Client: The site on my target, Protein FAM72A, mixes demands. Greasy patches around Phe20, Ile56 and Leu75 sit beside charged Lys19, Lys76 and Asp54, and much of the surface is loop, with polar Asn79 and Gln107 exposed. A binder has to bury the first group and pair with the second.
The target chain, numbered from its first residue: MSTNNCTFKDRCVSILCCKFCKQVLSSRGMKAVLLADTDIDLYSTDIPPTNTVDFIGRCYFTGIHKCKLKDIACLKCGNIVGYHVIVPCSSCLLSCNNGHFWMFHSQAVYGINRLDSTGVNFLLWGNLPETEECTDEEMLEISAEEYIR
The 86-residue starting minibinder, numbered the same way: QSLLDDDEEFRRLFHGLSPEELREKREQIRRNVAFGERIEAAKERYGGRTPEGRRRLRAFLEENRDQLSDAFYELLIRRYGLPEAQ

Structure prediction before any mutation:
């Protein structure tokens, strides 16, 4: 039996919001933990959230594994909320294991679990539709509460 | 409650800062949030996609330069293609 499908397909999909200004940053958040350091809680997403965040600062490398990263900031308030993995190292690929390269610090972003079409069950990653381009531009004007239903 | 009211969580995000530096960081974050609201209003007022709107938005940033961190200022200029100030 494949445990990899159960590990990620059963994860809740979250709306991610900036903790500083409450701007919705992504509708496709997944709570994650770095395997290299399980004390670091993150949210990740698959679709680039480029309508709600942008790069800030210069690229940098992680000290041990030399992954190339770049910080991202909330476009509404300018505060750093996470980073993008520009060039993953092999250790980074093993650490993230869900294939996502857009990361949000749990100290700067909060998640609200989305509901499915019934309105009573949490939306899960395994249930996301394959036609996936919900633009983040629409979310700039939508509160997290509206997204729950 | 907002992150700004949770001392433990805030210290984790900005690990290694002194109490004075944390207070200054909190205040800068508050200024960024407040200025972000003004930027949104300015973008709507000036129609930020036109050359005229971009010039007006650039002038707005310059008039309020002291309320903006260097990083946020540079991000806004690059993101919205704002022209050189007159």
């Amino acid at each position: 039996m494949s445990t990899n499908n159960c590990t990620f397909k059963d994860r809740c999909v979250s709306i991610l919001c900036c903790k500083f200004c409450k701007q919705v940053l992504s509708s496709r958040g997944m709570k994650a933990v770095l395997l290299a350091d399980t004390d670091i809680d993150l949210y990740s997403t698959d679709i680039p959230p480029t309508n709600t965040v942008d790069f800030i600062g210069r690229c940098y490398f992680t000290g041990i594994h030399k992954c190339k990263l770049k910080d991202i900031a909330c476009l509404k308030c300018g505060n750093i909320v996470g980073y993008h993995v520009i060039v993953p190292c092999s250790s980074c690929l093993l650490s993230c294991n869900n294939g996502h390269f857009w990361m949000f610090h749990s100290q700067a972003v909060y998640g609200i679990n989305r509901l499915d079409s019934t309105g009573v069950n949490f939306l899960l990653w395994g249930n996301l539709p394959e036609t996936e381009e919900c633009t983040d531009e629409e979310m700039l004007e939508i509160s997290a509460e509206e997204y729950i239903r | 409650q907002s992150l700004l009211d949770d001392d433990e969580e805030f210290r984790r995000l900005f690990h290694g800062l002194s109490p004075e530096e944390l207070r200054e960081k909190r205040e800068q974050i508050r200024r960024n949030v407040a200025f972000g609201e003004r930027i949104e209003a300015a973008k709507e007022r000036y129609g930020g996609r036109t050359p005229e709107g971009r010039r007006r938005l650039r002038a707005f940033l310059e008039e309020n330069r002291d309320q903006l961190s260097d990083a946020f200022y540079e991000l806004l200029i690059r993101r919205y293609g704002l022209p050189e100030a007159q």
How does that binder meet the site?

Consultant: Everything I say about structures and effects is a structural model's likely but unverified prediction, not a measurement. In the modelled complex, binder Leu3, Ile29 and Val33 cover target Phe20, while Leu13 lies against His105 and Gln107. On helix 4, Phe72 covers Cys77 and Gly78, and Ala71 and Leu75 reach Ile56. Around these, binder Glu9 pairs with Lys19, Glu37 with Lys76, and Arg79 with Asp54. Asn32 hydrogen-bonds to Asn79, and Arg78 to the backbone of Phe55.

Client: The first mutant is Leu3Val/Glu9Asp/Leu75Phe. It trims two side chains and puts a ring on helix 4. What happens?

Consultant: It is predicted to weaken binding sharply, so the starting design remains the current lead. Leu3 covers target Phe20, Glu9 pairs with Lys19, and Leu75 packs against target Ile56 and Leu75. The model finds no reliable placement for the mutant, so its new contacts can't be read. A bulkier ring at 75 may fit poorly, but the three substitutions can't be separated.

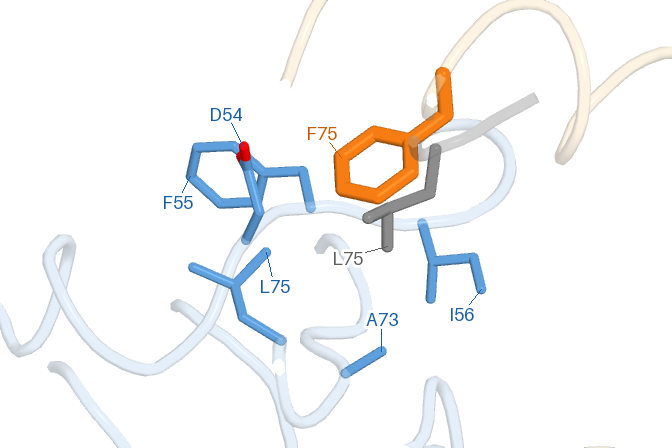
Leu75Phe laid onto the earlier design's pose, with the old side chain gray, the new one orange, and target Asp54, Phe55, Ile56, Ala73 and Leu75 blue. Each close-up shows one of several predicted models, with close polar atoms joined by dashes; the text follows the consensus of the predictions, so the two can differ.

Client: What about Asn32Leu/Ala71Pro/Arg78Asn, with one change on helix 2 and two on helix 4?

Consultant: Predicted affinity decreases by a large margin, and the current lead stands. Asn32 had hydrogen-bonded to target Asn79, Ala71 had packed on Ile56, and Arg78 had reached the backbone of Phe55. The mutant's pose is too uncertain to show what replaces them. One plausible factor is that leucine has no polar group with which to keep the bond to Asn79.

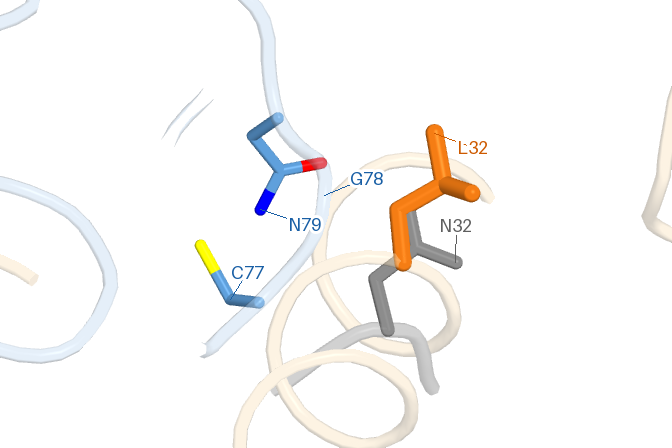
Asn32Leu laid onto the earlier design's pose, beside target Cys77, Gly78 and Asn79.

Client: Now a conservative pair, Ser2Thr/Glu40Asp. Ser2 sits in the N-terminal loop without steady contact, and Glu40 on helix 2 only grazes target Lys76.

Consultant: This mutant is expected to hurt binding, though less severely, and it isn't carried forward. The contacts point the other way: Asp40 now packs on target Lys76 and forms a salt bridge with it, and Thr2 lightly meets Lys19. Nothing in the interface explains the loss. An added salt bridge is evidently no guarantee of a better prediction.

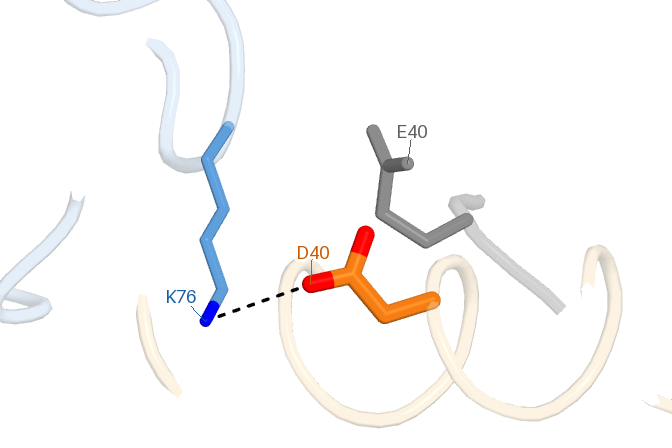
Glu40Asp beside target Lys76.

Client: Ser2Thr comes back, this time with Phe14Tyr, in the loop after helix 1. Does the partner matter?

Consultant: It seems to, because predicted affinity increases, and Thr2 and Tyr14 enter the current lead. Thr2 makes the same light contact with target Lys19, while residue 14 touches nothing steadily before or after. The contacts therefore don't account for the gain. Both mutants start from the same design and share Ser2Thr, so the difference between them lies in Glu40Asp versus Phe14Tyr.

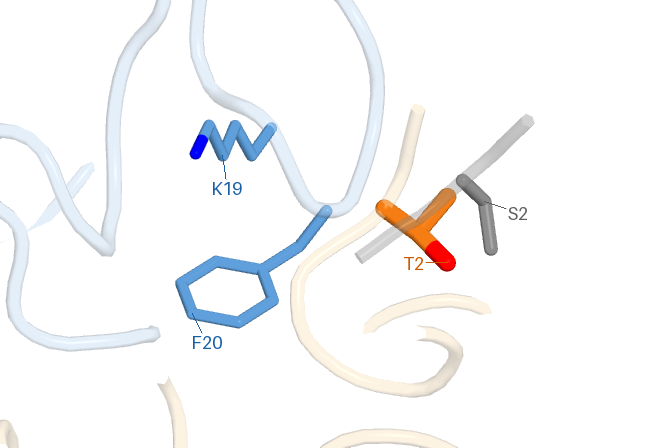
Ser2Thr beside target Lys19 and Phe20.

Client: With those two in place, consider Glu9Asp/Phe72Leu/Arg79Glu. The last one reverses a charge on helix 4.

Consultant: The combination is predicted to be highly damaging, and the current lead is unchanged. Before it, Glu9 pairs with target Lys19, Phe72 covers Cys77 and Gly78, and Arg79 hydrogen-bonds to the backbone of Thr50 while packing on target Leu75. No trustworthy pose emerges afterwards. A likely contributor is charge: glutamate at 79 would place a negative group near target Asp54.

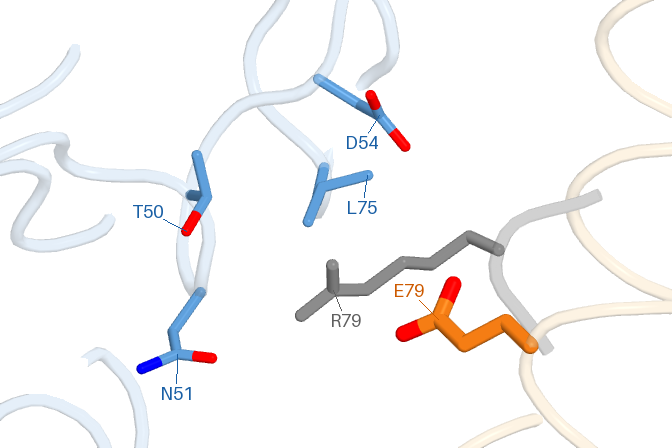
Arg79Glu laid onto the earlier design's pose, beside target Thr50, Asn51, Asp54 and Leu75.

Client: Next is Leu13Thr/Val33Ile/Gly36Asp. Leu13 is on helix 1, and the other two are on helix 2.

Consultant: Binding is predicted to weaken greatly, so none of the three is kept. Leu13 packs on target His105 and Gln107, Val33 on Phe20, Cys21 and Cys77, and Gly36 lies close to Lys76. The mutant has no dependable pose. Threonine is smaller and more polar than leucine, which probably costs greasy cover at 13, but the other two changes may share the blame.

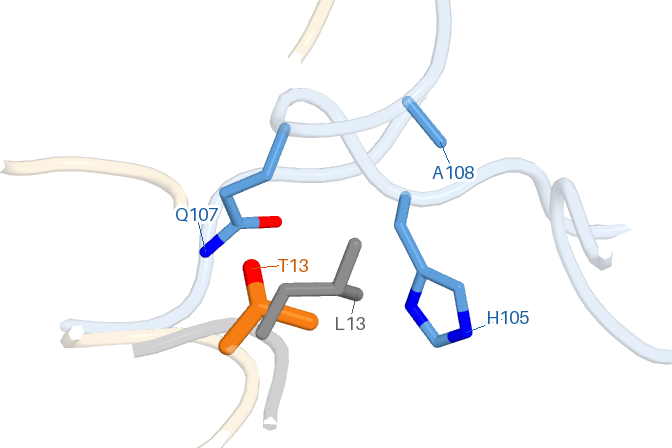
Leu13Thr laid onto the earlier design's pose, beside target His105, Gln107 and Ala108.

Client: Does Val33 accept a different shape? The mutant is Gln1Pro/Glu9Asp/Val33Leu.

Consultant: It is expected to hurt substantially, and the current lead keeps Val33. This time the pose is readable. Asp9 retains both the salt bridge with target Lys19 and the packing on Gln107. Leu33, however, touches only Cys21, where valine also covered Phe20 and Cys77. Nearby, Asn32 loses its hydrogen bond to Asn79 and Glu37 its salt bridge with Lys76, although Leu13 gains contact with Phe20. Leucine's different shape possibly disturbs this part of helix 2.

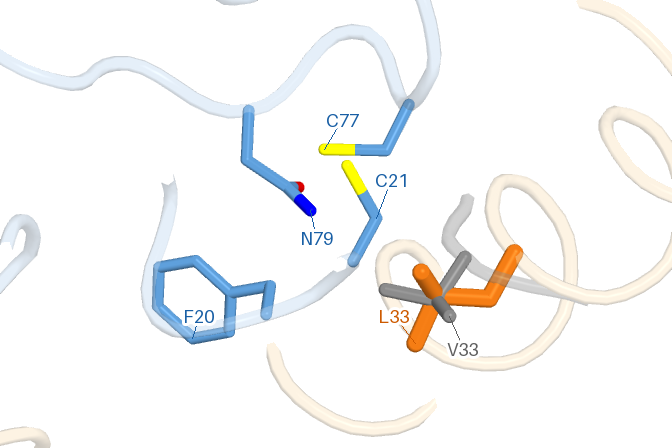
Val33Leu beside target Phe20, Cys21, Cys77 and Asn79.

Client: Then Glu9Asp/Phe72Met, which swaps the ring on helix 4 for a flexible greasy chain.

Consultant: Predicted affinity decreases steeply, and neither substitution is adopted. Yet the listed contacts survive: Asp9 still pairs with target Lys19 and packs on Gln107, and Met72 still covers Cys77 and Gly78. The contact pattern doesn't explain the drop. Losing the flat aromatic face at 72 is a reasonable suspicion, but Glu9Asp is present too.

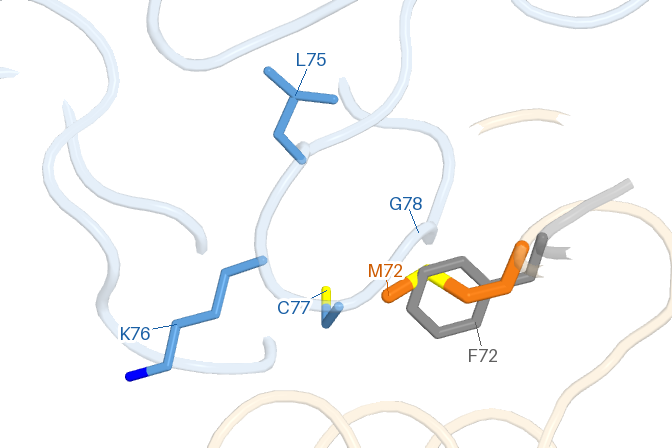
Phe72Met beside target Leu75, Lys76, Cys77 and Gly78.

Client: Now Ile29Ser/Ser69Asp/Arg79Lys. Ile29, on helix 2, packs on target Phe20 and Asn79. Ser69 is in a loop away from the target.

Consultant: This one is predicted to strengthen binding, so Ser29, Asp69 and Lys79 join Thr2 and Tyr14 in the current lead. Ser29 still packs on target Phe20 and now hydrogen-bonds to Asn79, while Asn32 gives up its own bond there. Lys79 keeps its packing on target Leu75, and its hydrogen bond moves from the backbone of Thr50 to that of Leu75. Phe10 and Leu13 also come to rest on Phe20. A small polar side chain at 29 plausibly suits polar Asn79, though the credit can't be divided.

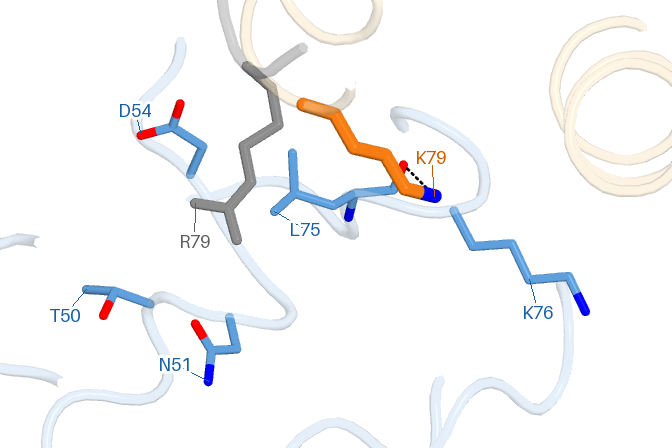
Arg79Lys beside target Thr50, Asn51, Asp54, Leu75 and Lys76.

Client: From that lead, Leu4Glu/Glu9Tyr/Lys79Asp changes the charge at all three positions.

Consultant: The mutant is predicted to be severely damaging, and the current lead holds. Leu4 packs on target Phe20, Glu9 pairs with Lys19, and Lys79 hydrogen-bonds to the backbone of target Leu75. No firm pose shows what follows. Charge offers a sensible reading: tyrosine can't replace glutamate's salt bridge with Lys19, and aspartate at 79 would put a negative group near Asp54.

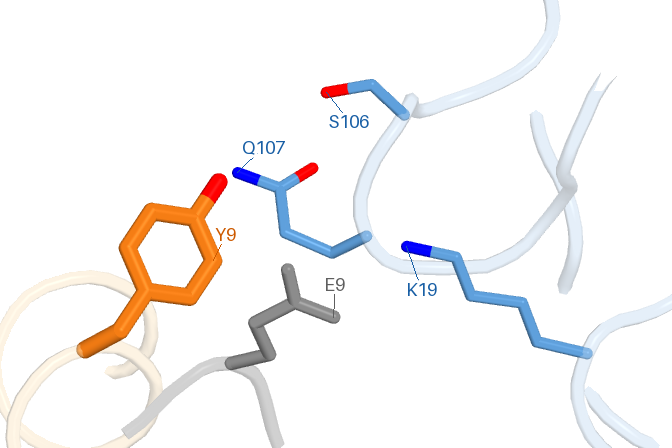
Glu9Tyr laid onto the earlier design's pose, beside target Lys19, Ser106 and Gln107.

Client: Gln1Pro/Asn32Gln looks milder. Gln1 merely brushes target Lys22, and Asn32 has only light contact with Cys77, Gly78 and Asn79.

Consultant: Even so, predicted affinity falls heavily, and both original residues stay. The pose is unreliable, and such slight starting contacts give little basis for explaining so large an effect. Glutamine keeps the amide of asparagine but is longer, so crowding at 32 is possible. Gln1Pro can't be excluded as a cause.

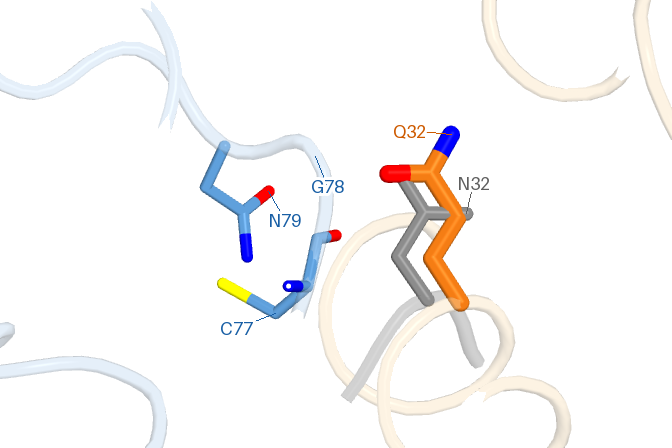
Asn32Gln laid onto the earlier design's pose, beside target Cys77, Gly78 and Asn79.

Client: What of Glu9Asp/Glu37Ala/Leu68Ile? Glu37 holds a salt bridge with target Lys76, and Leu68 is in a loop without steady contact.

Consultant: Together they are predicted to be advantageous, and all three are carried into the current lead. Asp9 keeps the salt bridge with target Lys19 and adds packing on Gln107. Ala37 makes no steady contact, so the pairing with Lys76 appears dispensable in this combination. Ile68 remains away from the target. The shorter acid evidently still serves Lys19, but which substitution produces the gain is unresolved.

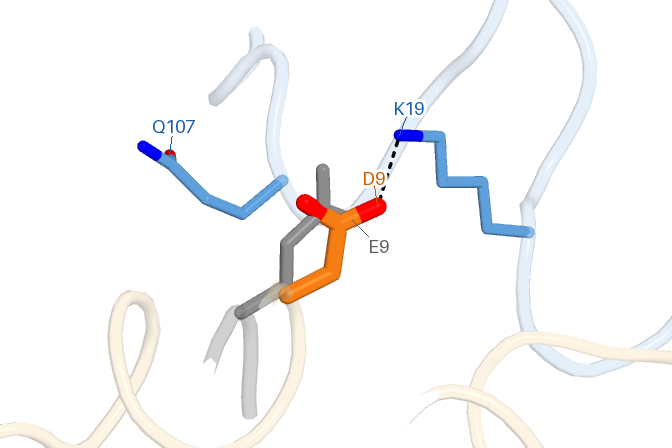
Glu9Asp beside target Lys19 and Gln107.

Client: Next, Leu3Thr/Phe72Tyr/Arg78Tyr. In this lead, Leu3 shares a backbone-to-backbone hydrogen bond with target Lys19 and packs on Lys19, Phe20 and Ala108.

Consultant: The mutant is predicted to weaken binding, though not drastically, and it is set aside. Thr3 only grazes target Lys19 and Lys22, while neighbouring Leu4 picks up a backbone bond with Lys19. Tyr72 keeps its predecessor's contacts and adds a hydrogen bond to the backbone of Lys76. Tyr78 packs on Asp54 but loses arginine's salt bridge there and its bond to the backbone of Phe55. An uncharged ring can't replace that ionic pairing, which may outweigh the gains.

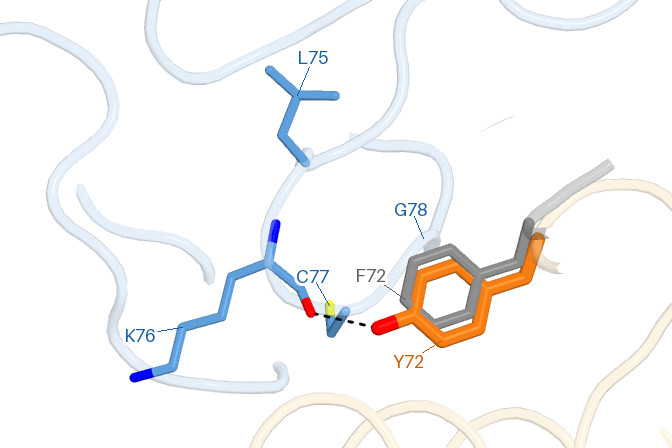
Phe72Tyr beside target Leu75, Lys76, Cys77 and Gly78.

Client: And Leu13Lys/Ala71Leu/Arg78Ala? Leu13 now packs on target Phe20, His105, Gln107 and Ala108.

Consultant: Binding is expected to suffer badly, and the current lead remains. Lys13 and Ala78 make no steady contact, whereas Leu71 still packs on target Ile56. The binder shifts: Asn32 bonds to Asn79 and Lys79 to the backbone of Thr50, but Leu4 and Phe10 leave Phe20. A charged lysine is probably a poor substitute for leucine in a greasy patch, and alanine can't replace arginine's salt bridge with Asp54.

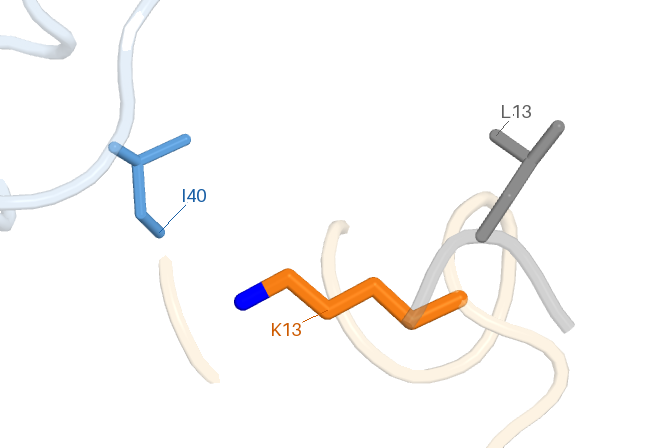
Leu13Lys with the old binder laid onto the new pose, beside target Ile40.

Client: Gly36Trp/Phe72Tyr puts a very large side chain on helix 2, where glycine hardly meets target Lys76. Does more surface help?

Consultant: No, predicted affinity drops markedly, and Gly36 and Phe72 are retained. Trp36 does gain broad contact, with target Leu75, Lys76, Cys77 and Gly78. But the pose moves, and Tyr72 ends up on Leu75 and Leu140 instead. Leu3 loses its backbone bond with Lys19, while Tyr14 and Lys25 find new partners at target Asp71. Tryptophan's bulk seems to take over the surface that Phe72 had covered.

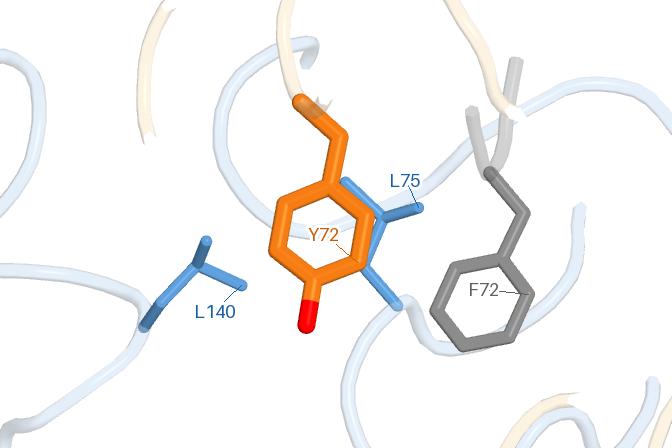
Phe72Tyr with the old binder laid onto the new pose, beside target Leu75 and Leu140.

Client: Then Leu3Arg/Leu13Gln/Asn32His, which makes two greasy positions polar.

Consultant: It is predicted to be strongly damaging, and the current lead doesn't change. Leu3 and Leu13 both cover target Phe20 and Ala108, and Leu13 also meets His105 and Gln107. The model gives no clear pose for the mutant. Replacing two greasy side chains with polar ones likely weakens cover over Phe20, though Asn32His may contribute.

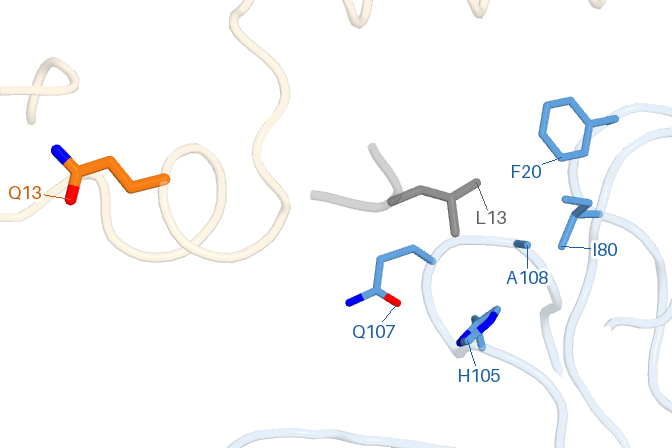
Leu13Gln laid onto the earlier design's pose, beside target Phe20, Ile80, His105, Gln107 and Ala108.

Client: Leu3Gln/Asn32Ile/Phe72Met reverses some of that polarity, with a greasy residue at 32.

Consultant: Predicted affinity again decreases sharply, so the lead is kept. The binder settles in a different pose: Gln3 has no steady contact, Ile32 packs on target Asp54, Ile56 and Leu75, and Met72 lies on Thr50 and Phe55. Greasy contacts form, but not the original ones. Losing leucine at 3 and the ring at 72 may both loosen the original arrangement.

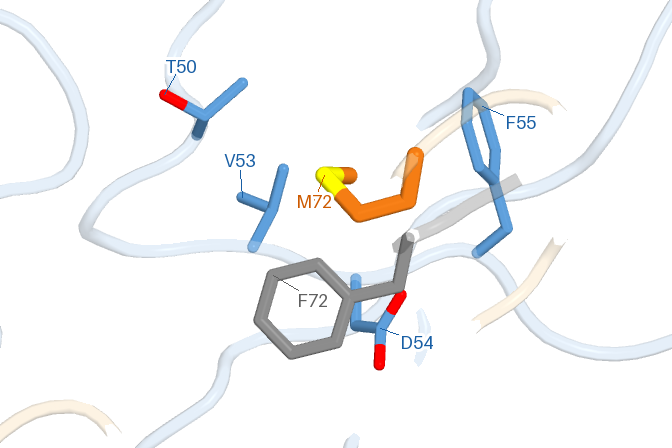
Phe72Met with the old binder laid onto the new pose, beside target Thr50, Val53, Asp54 and Phe55.

Client: And Thr2Val/Leu3Ala/Ser29Gln?

Consultant: This mutant is predicted to weaken binding severely, and it is rejected. Val2 still brushes target Lys19, but Ala3 loses every steady contact, including the backbone bond with Lys19. Gln29 packs on Phe20 and Asn79 without serine's hydrogen bond. Alanine is probably too small to cover Phe20 as leucine does.

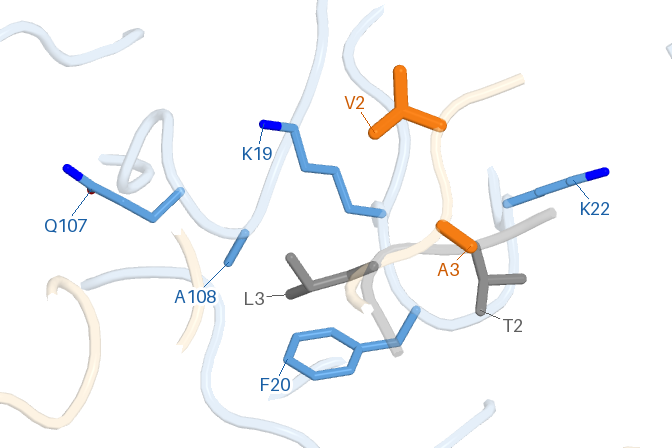
Leu3Ala and Thr2Val beside target Lys19, Phe20, Lys22, Gln107 and Ala108.

Client: Where does that leave the design?

Consultant: The best design is the current lead formed with Glu9Asp/Glu37Ala/Leu68Ile. Relative to the start, it carries Ser2Thr, Glu9Asp, Phe14Tyr, Ile29Ser, Glu37Ala, Leu68Ile, Ser69Asp and Arg79Lys, and its predicted affinity is far higher.
Its full sequence: QTLLDDDEDFRRLYHGLSPEELREKREQSRRNVAFGARIEAAKERYGGRTPEGRRRLRAFLEENRDQIDDAFYELLIRKYGLPEAQ

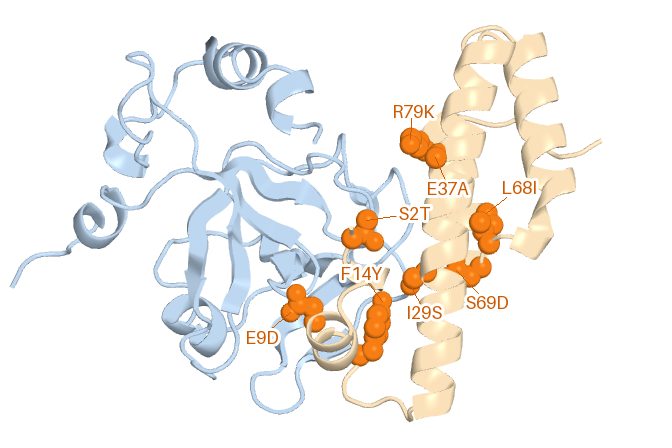
The whole final complex, with the target pale blue, the binder pale orange, and the side chains that differ from the start shown as orange spheres.

Client: What does this target want from a binder?

Consultant: The predictions favor greasy cover over target Phe20, with leucine at binder positions 3 and 13 and valine at 33. Every replacement tried at those positions sits in a weakened mutant. They also favor phenylalanine at 72 against Cys77 and Gly78: leucine, methionine and tyrosine all appear in losing combinations, even when the contacts persist.

Charge should match its partner. An acid at 9 suits target Lys19, and aspartate serves in the best design, although it also appears in several losing mixtures. Arginine at 78 suits Asp54 and the backbone of Phe55. A basic residue at 79 is favored, whereas both acids tried there accompany large losses. Serine at 29 suits Asn79, while asparagine at 32 is best left alone, for reasons its light contacts don't reveal.

What to avoid is polarity at 3 or 13, bulk at 36, and counting contacts as proof of improvement: Glu40Asp adds a salt bridge within a weaker mutant, and Glu37Ala removes one within a stronger mutant. Since substitutions nearly always arrive together, these are preferences to test individually, not settled rules.